Side-chain changes in a minibinder against an RlpA-like barrel protein

Target sequence: MKSTLIFSLVTLLSTTSLAQKFTGGRATFYSPSVGLGSCGETHADSDLVVAGPSSMMPGACGKTVMITNTGTGNGAGNTISAEVVDTCAGCGESDLDLSIGAFDQLTNGDLAAGVATIDSYGSINERISGSTVKS

Starting binder, 79 residues: MVKELEVGKRYRAIDIENPKEQVLIRIDSEFKPGFFVALLFDAETGEELPDAALVRLEDGVLPMYLNGFIFEFTVEEVQ

Backbone model:
Amino acid sequence: MKSTLIFSLVTLLSTTSLAQKFTGGRATFYSPSVGLGSCGETHADSDLVVAGPSSMMPGACGKTVMITNTGTGNGAGNTISAEVVDTCAGCGESDLDLSIGAFDQLTNGDLAAGVATIDSYGSINERISGSTVKS
Amino acid sequence: MVKELEVGKRYRAIDIENPKEQVLIRIDSEFKPGFFVALLFDAETGEELPDAALVRLEDGVLPMYLNGFIFEFTVEEVQ
Repeated sequence: MKSTLIFSLVTLLSTTSLAQKFTGGRATFYSPSVGLGSCGETHADSDLVVAGPSSMMPGACGKTVMITNTGTGNGAGNTISAEVVDTCAGCGESDLDLSIGAFDQLTNGDLAAGVATIDSYGSINERISGSTVKS
Repeated sequence: MVKELEVGKRYRAIDIENPKEQVLIRIDSEFKPGFFVALLFDAETGEELPDAALVRLEDGVLPMYLNGFIFEFTVEEVQ
């Protein structure tokens, strides 16, 4: 008896992660070393982490966001990456609340500025809500 | 009177624009030279508040970075 090879067409599914870009947002900062973040962790103030707006937070814990300083102040043009670890209740949808350390890097040490203008971009598989690739 | 902040010390912060608005702070750590993380406490009850802030001292003024805002205080030592 001869085994018939069943040719299964295994299509390599390219997962395309549609990332949402937010422009003209406001970066502020907080201390993630104090208290427990909404993702269930505490972080050092030097860790590159962020609290995202409430609209971002469903499914965002542990995701990476790329943040570019688009202002005219210190650190203009800088880009950093940070992990989403908390919720910023006071943030608008384009705003992020950075760890003190992340803001320090974004602004070349200019914590006294208190705020920076940013663009941000994140892998948001859950935010590909405009995609109809549902089961 | 207060010329520098010290880790572990407590201060009374008095809002410059509204001196009846006060908060107690305790310096928790120095993130980098001159920039401190402070724990906040209710000025009347002493109860710890859920927030922390970044503070510095500049010419007798303590800017406090809290919840995305900048507030300005004067400070006194607390025993």

The target is the RlpA-like protein double-psi beta-barrel domain-containing protein of Endocarpon pusillum, or possibly one domain of it. All structures and binding outcomes here come from a predictive model and were not measured.

At the site, nonpolar target residues Phe29, Val34, Ile100, Leu111 and Ala112 lie alongside the target's acidic Asp45 and Asp104. The binder meets them mainly with side chains from its strands. Below, target residues are marked as such, and all others belong to the binder. Each round changes the parent, meaning the best design so far, and is compared with it.

1. Q: What does F31A+F35I do to the starting design? A: Predicted affinity decreases sharply. In the parent, Phe31 on strand 2 nestles against target Asp45, Ser46, Ile100, Gly101, Asp104 and Leu111, while Phe35 on strand 3 rests on target Leu111. The variant cannot be placed reliably. Alanine probably leaves too much of this patch uncovered, though the loss of either ring could contribute.

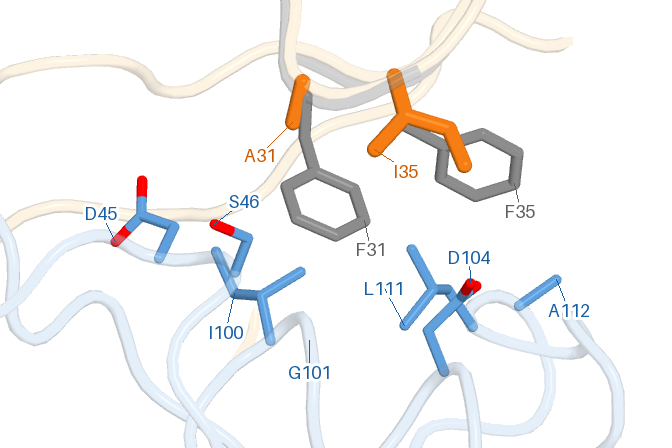
F31A+F35I laid onto the parent's pose near target Ile100 and Leu111, with old side chains gray, new ones orange and target residues blue. Throughout, dashed lines are the polar contacts of just the one model drawn; the text follows the consensus of the predictions, so the two can differ.

2. Q: How does S29R+A52D+Y65L compare? A: It is far inferior by the score. Tyr65 on strand 5 lies against target Phe29, Ala112 and Gly114 and hydrogen-bonds to the backbone of target Ala112. Ala52 on strand 4 meets target Val34, and Ser29 on strand 2 grazes target Asp45. No dependable pose emerges for the variant, perhaps because leucine cannot make that hydrogen bond and aspartate puts a charge beside a nonpolar group.

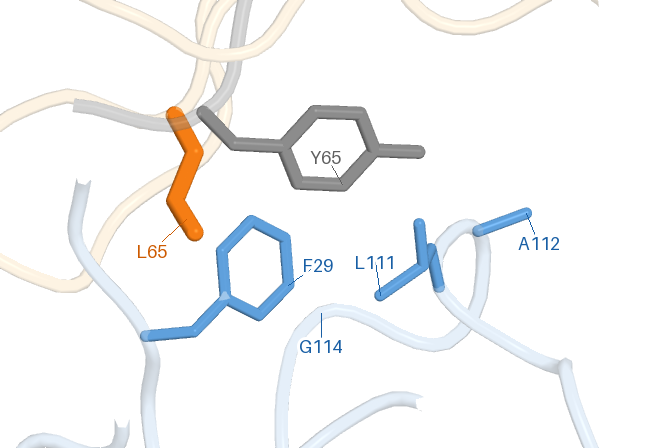
Y65L overlaid on the parent's pose beside target Phe29, Ala112 and Gly114.

3. Q: What follows from K32H+A52F? A: Predicted affinity is much lower. Lys32 on strand 2 forms a salt bridge with target Asp104, hydrogen-bonds to the backbone of target Gly109 and lies along target Leu111. Histidine, shorter and mostly neutral, probably cannot do all this, and Phe52 may crowd target Val34. The variant's placement is uncertain.

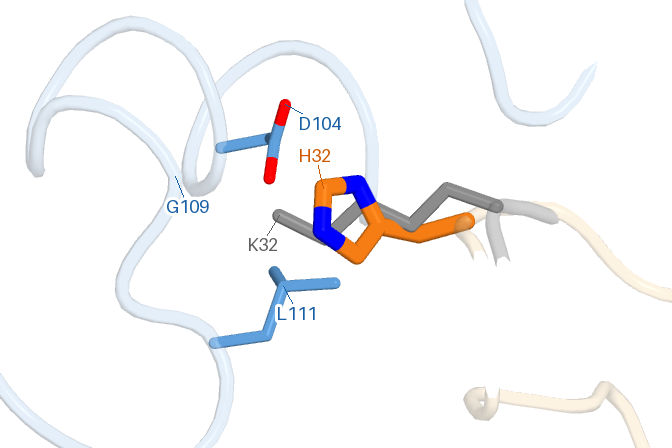
K32H on the parent's pose, with target Asp104, Gly109 and Leu111.

4. Q: Which way does F35G+V37N move the prediction? A: Predicted affinity decreases greatly. Gly35 has no side chain to cover target Leu111. Val37, also on strand 3, only brushes target Ser31, Val34, Asp45 and Ile100. The model finds no convincing pose, and since glycine and asparagine both suit strands poorly, the fold itself may suffer.

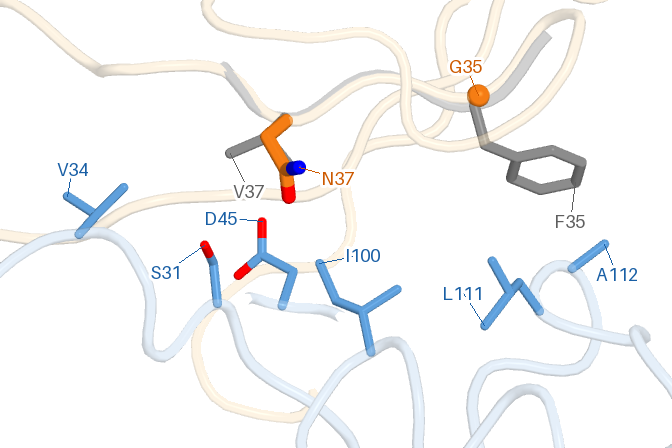
F35G+V37N on the parent's pose near target Val34, Ile100 and Leu111.

5. Q: How does F35M+G68E+I70F fare? A: By the score, it is far inferior. The parent's Gly68, in a loop, hydrogen-bonds through its backbone to target Arg26, and Ile70 on strand 6 skims target Ala113 and Gly114. Glutamate may restrict the loop, and methionine may fit target Leu111 less well than Phe35, but there is no trustworthy pose to check.

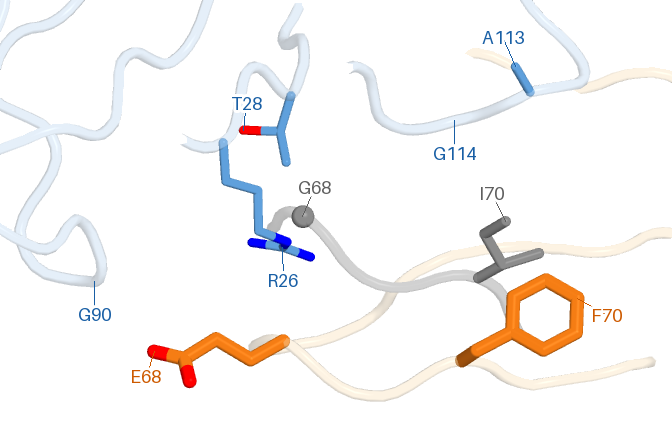
G68E+I70F on the parent's pose near target Arg26, Ala113 and Gly114.

6. Q: What is the effect of V37L+Y65Q+I70Y? A: Predicted affinity is far lower. Two marginal contacts receive larger side chains, while position 65 loses the ring that meets target Phe29. That aromatic pairing is a plausible cause, although the changes come together and the variant's contacts are unresolved.

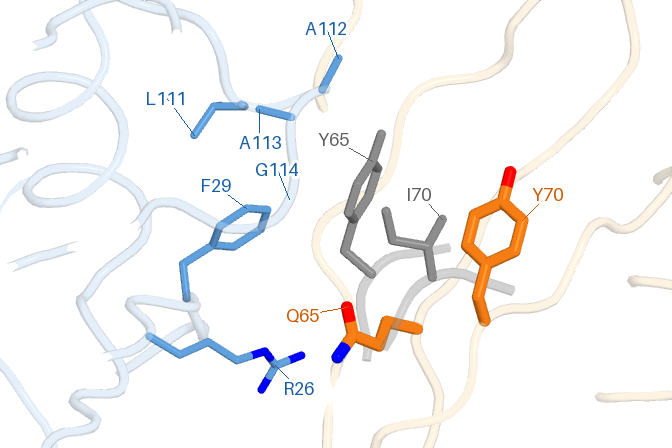
Y65Q+I70Y on the parent's pose near target Arg26, Phe29 and Ala112.

7. Q: What happens with F31A+L54T? A: Predicted affinity decreases steeply. Leu54 on strand 4 presses against target Phe29, Ile100 and Leu111, sharing the last two with Phe31. Shrinking both side chains likely hollows out the nonpolar center of the interface, and the binder is no longer placed with confidence.

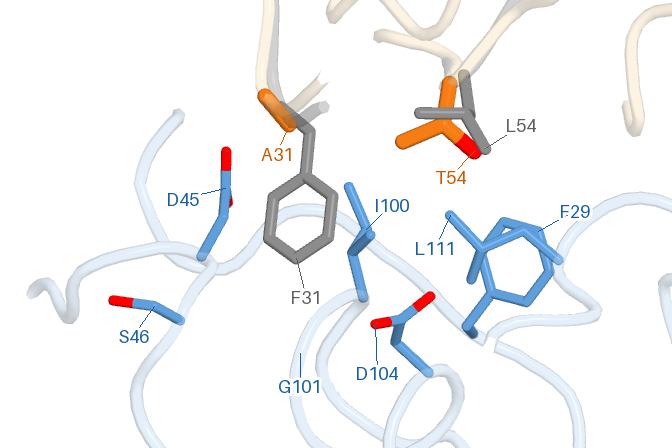
F31A+L54T on the parent's pose near target Phe29, Ile100 and Leu111.

8. Q: How does D28K+F73N compare? A: Predicted affinity increases, and this design becomes the parent. Asp28 on strand 2 has no stable contact, whereas Lys28 hydrogen-bonds to target Ser33 and leans on target Val34. Lysine seems suited here, with a polar tip for the serine and a hydrocarbon stem for the valine. Position 73 on strand 6 makes no lasting contact before or after, but its share of the gain cannot be separated.

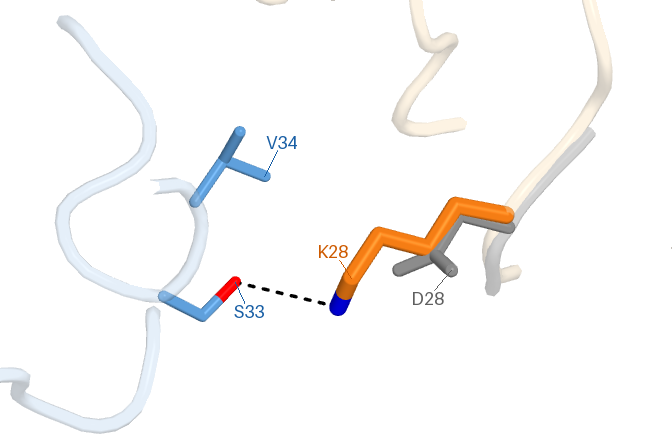
D28K with target Ser33 and Val34.

9. Q: What does K28Q+F31R+V37I do? A: It is much inferior by the score. The changes replace the lysine that reaches target Ser33, enlarge Val37 and put a charge where Phe31 covers target Ile100 and Leu111. Burying arginine there may be costly despite the nearby acids, though no reliable pose shows this.

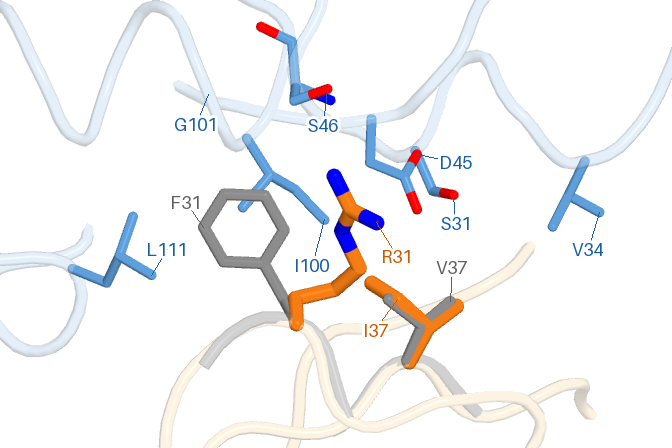
F31R+V37I on the parent's pose near target Asp45, Ile100 and Leu111.

10. Q: Where does F31T+K32N+Y65H stand? A: Its predicted affinity is far lower. In a shifted pose, Thr31 hydrogen-bonds to target Asp45 but lacks the ring's broad packing. Asn32 touches target Ile100 and Leu111 with no salt bridge, and His65 bonds to the backbone of target Phe29 instead of target Ala112. Lys28 and strand 3's Leu39 both leave target Val34. New packing by Phe35, Val37 and Leu54 apparently does not compensate.

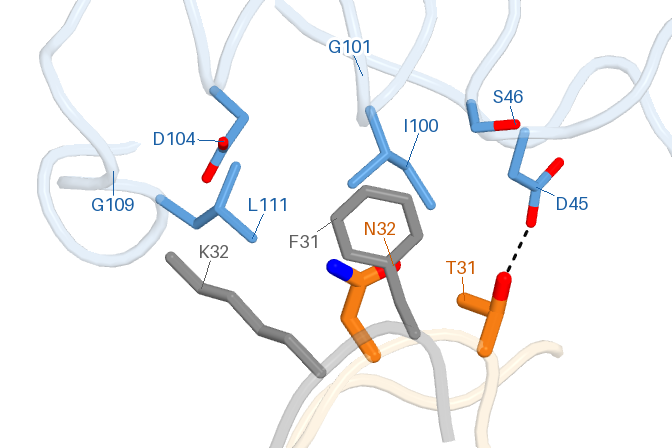
F31T+K32N with target Asp45, Ile100, Asp104 and Leu111.

11. Q: What comes of K32N+V37Q? A: Predicted affinity decreases markedly. The binder takes a different pose, with Gln37 hydrogen-bonded to target Ser31. Asn32 still meets target Leu111 but lacks the links to target Asp104 and Gly109, which suggests that lysine's reach and charge help orient the binder.

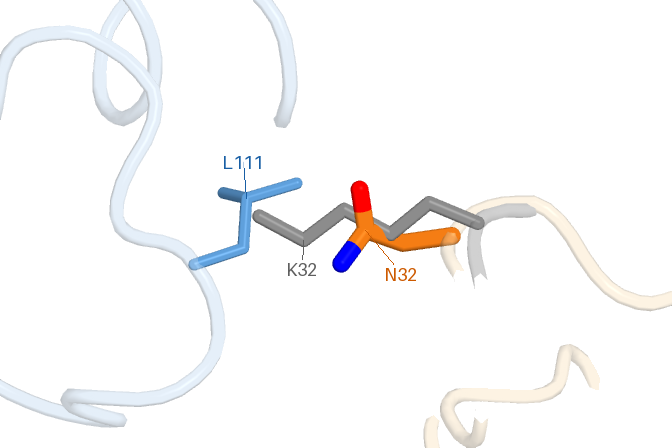
K32N beside target Leu111, with the parent laid onto the variant's pose.

12. Q: How does F31K+F35W+Y65F fare? A: This variant is far inferior by the score. Lys31 forms a salt bridge with target Asp45 and a hydrogen bond to target Ser33, and Trp35 reaches target Phe29. However, the pose shifts, Phe65 loses target Ala112, Lys28 loses its contacts and Lys32 lets go of target Gly109. The new contacts seem worth less than those displaced.

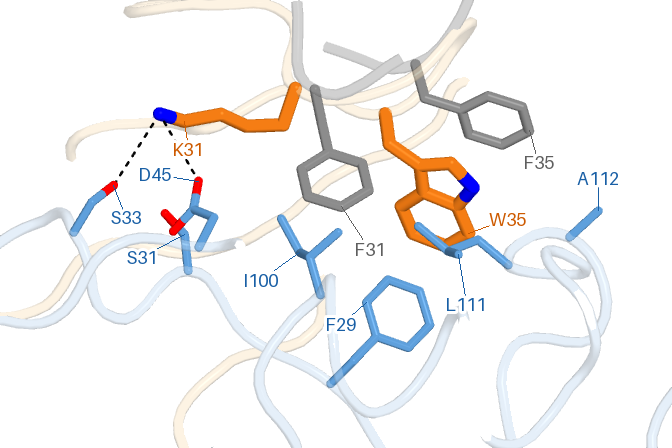
F31K+F35W with target Phe29, Ser33, Asp45 and Leu111.

13. Q: What is the effect of D15Y+P63F+F69E? A: Predicted affinity is higher, and all three changes pass into the parent. These positions, on strands 1, 5 and 6, have no persistent target contact before or after. Elsewhere, Arg56 on strand 4 now rests on target Ala112. An indirect adjustment of the strands is possible, but the contacts do not show which change matters or why.

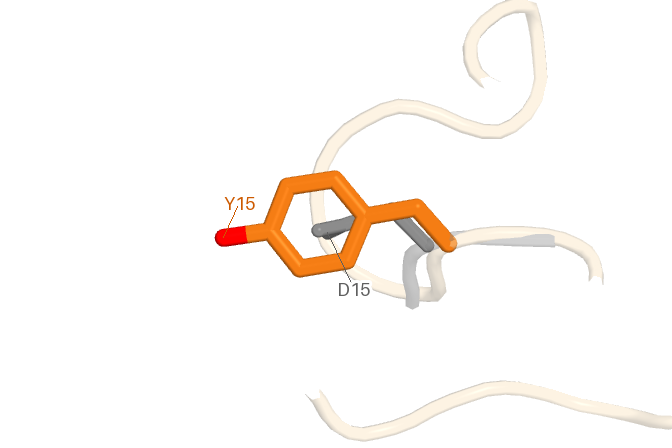
D15Y, with no target residue near enough to draw.

14. Q: What follows from F35V+A52W+R56H? A: Predicted affinity is much lower. In the parent, Phe35 covers target Leu111 and, together with Arg56, target Ala112. Smaller residues may expose that patch, while tryptophan may be too bulky where Ala52 meets target Val34. The model settles on no clear pose.

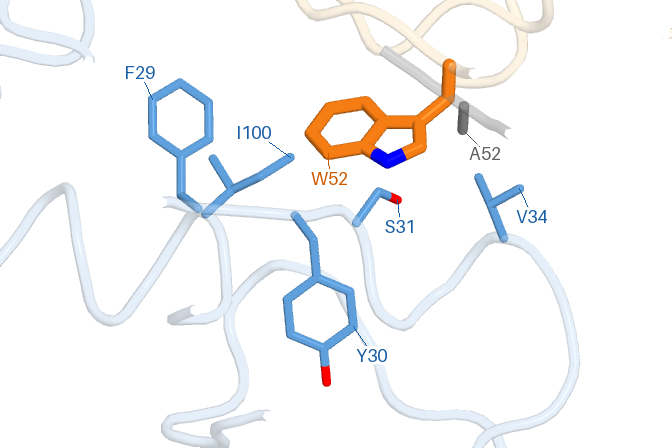
A52W with target Phe29, Tyr30, Ser31 and Val34.

15. Q: How does F35I+L39F+L54F compare? A: By the score, it is greatly inferior. Ile35 keeps target Leu111 but loses target Ala112, Phe39 stays on target Val34, and Phe54 trades target Leu111 for target Tyr30 and Ser31. Lys32 stops packing against target Asp104, and Arg56 leaves target Ala112. All three replacements are nonpolar, so shape appears to matter as well as hydrophobicity.

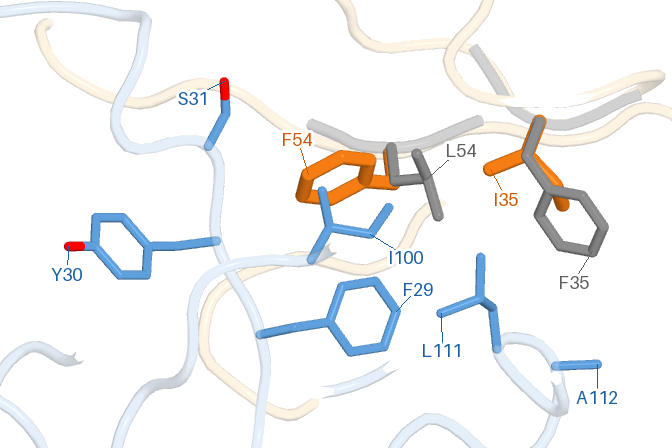
F35I+L54F with target Phe29, Tyr30, Leu111 and Ala112.

16. Q: What does K32A+R56K+Y65F do? A: Predicted affinity decreases sharply. Ala32 only grazes target Leu111 and has neither of lysine's polar links. Lys56 makes no stable contact, and Leu54 leaves target Ile100. Phe65 retains the ring's packing but loses the hydrogen bond to target Ala112. The missing polar anchors probably account for part of the drop.

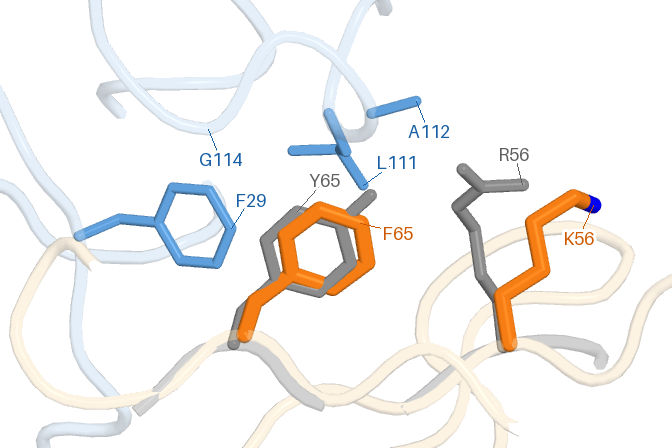
R56K+Y65F with target Phe29, Ala112 and Gly114.

17. Q: Where does K28N+G68I stand? A: Its predicted affinity is far lower. The shorter Asn28 loses target Ser33 and hardly reaches target Val34. Ile68 lies against target Thr28, but the backbone bond to target Arg26 is gone. Val37 gains packing on target Ser31 as Lys32 loses it on target Asp104. The added packing seems a poor exchange for the hydrogen bonds.

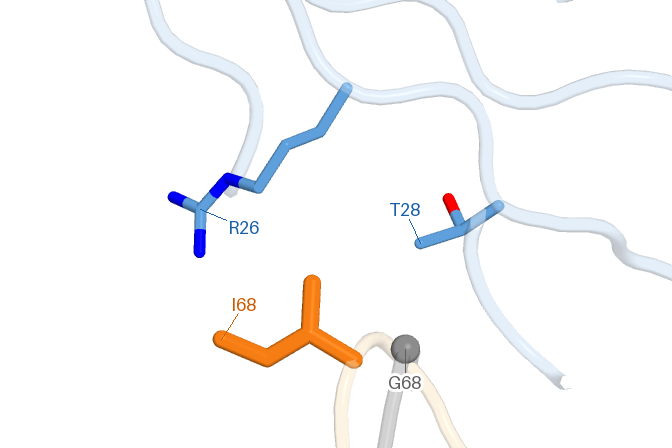
G68I with target Arg26 and Thr28.

18. Q: What happens with K32Y+V37N? A: The design is far inferior by the score. Tyrosine offers no positive charge to target Asp104, and asparagine may weaken strand 3 where Val37 lightly meets the target. Both are inferences from the parent, since the variant's pose is unreliable.

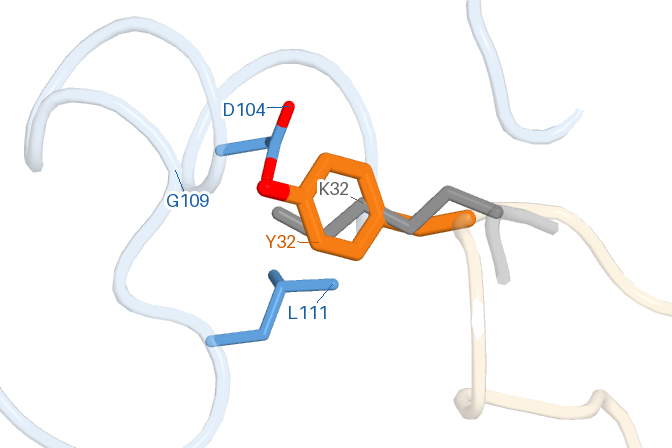
K32Y on the parent's pose, with target Asp104, Gly109 and Leu111.

19. Q: How does F31K+F35W+A43P fare? A: Predicted affinity decreases greatly. Both phenylalanines on target Leu111 are replaced, and proline enters a loop that has no regular target contact. No credible pose results. Round 12 shares F31K+F35W, which points toward that pair without ruling out the proline.

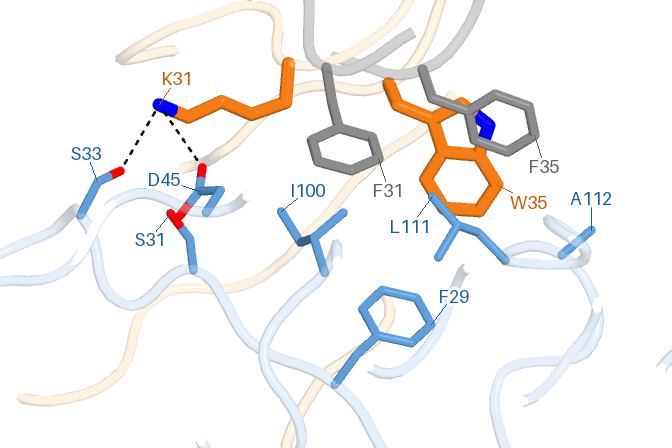
F31K+F35W with target Phe29, Asp45, Ile100 and Leu111.

The best design comes from round 13 and carries D15Y+D28K+P63F+F69E+F73N. Its predicted affinity is far higher than that of the starting binder, and its interface is modelled with confidence.

Final sequence: MVKELEVGKRYRAIYIENPKEQVLIRIKSEFKPGFFVALLFDAETGEELPDAALVRLEDGVLFMYLNGEIFENTVEEVQ

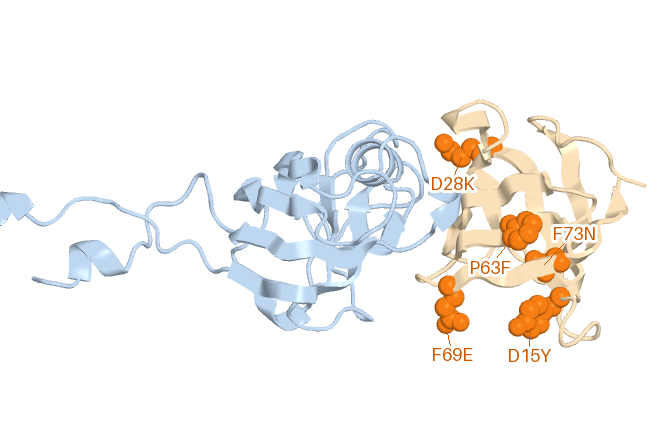
The whole final complex, with the target pale blue, the binder pale orange and side chains that differ from the start as orange spheres.

For this target, the predictions favor a closely fitted nonpolar center. Phe31, Phe35 and Leu54 gather around target Leu111, while Leu39 and the small Ala52 meet target Val34. Around this center they favor long or precisely placed polar groups: Lys32 for target Asp104 and Gly109, Lys28 for target Ser33, and Tyr65 with its ring on target Phe29 and its hydrogen bond to target Ala112. Gly68 offers its backbone to target Arg26, and Arg56 adds packing on target Ala112.

The predictions disfavor designs with small or charged residues at 31, replacements for Lys32, Phe35, Tyr65 or Gly68, bulk or charge at 52, or a smaller or larger residue at 54. Every round combines changes, so these preferences are inferred from patterns. Both predicted gains leave the existing interface side chains intact and alter positions that previously had no stable contact with the target.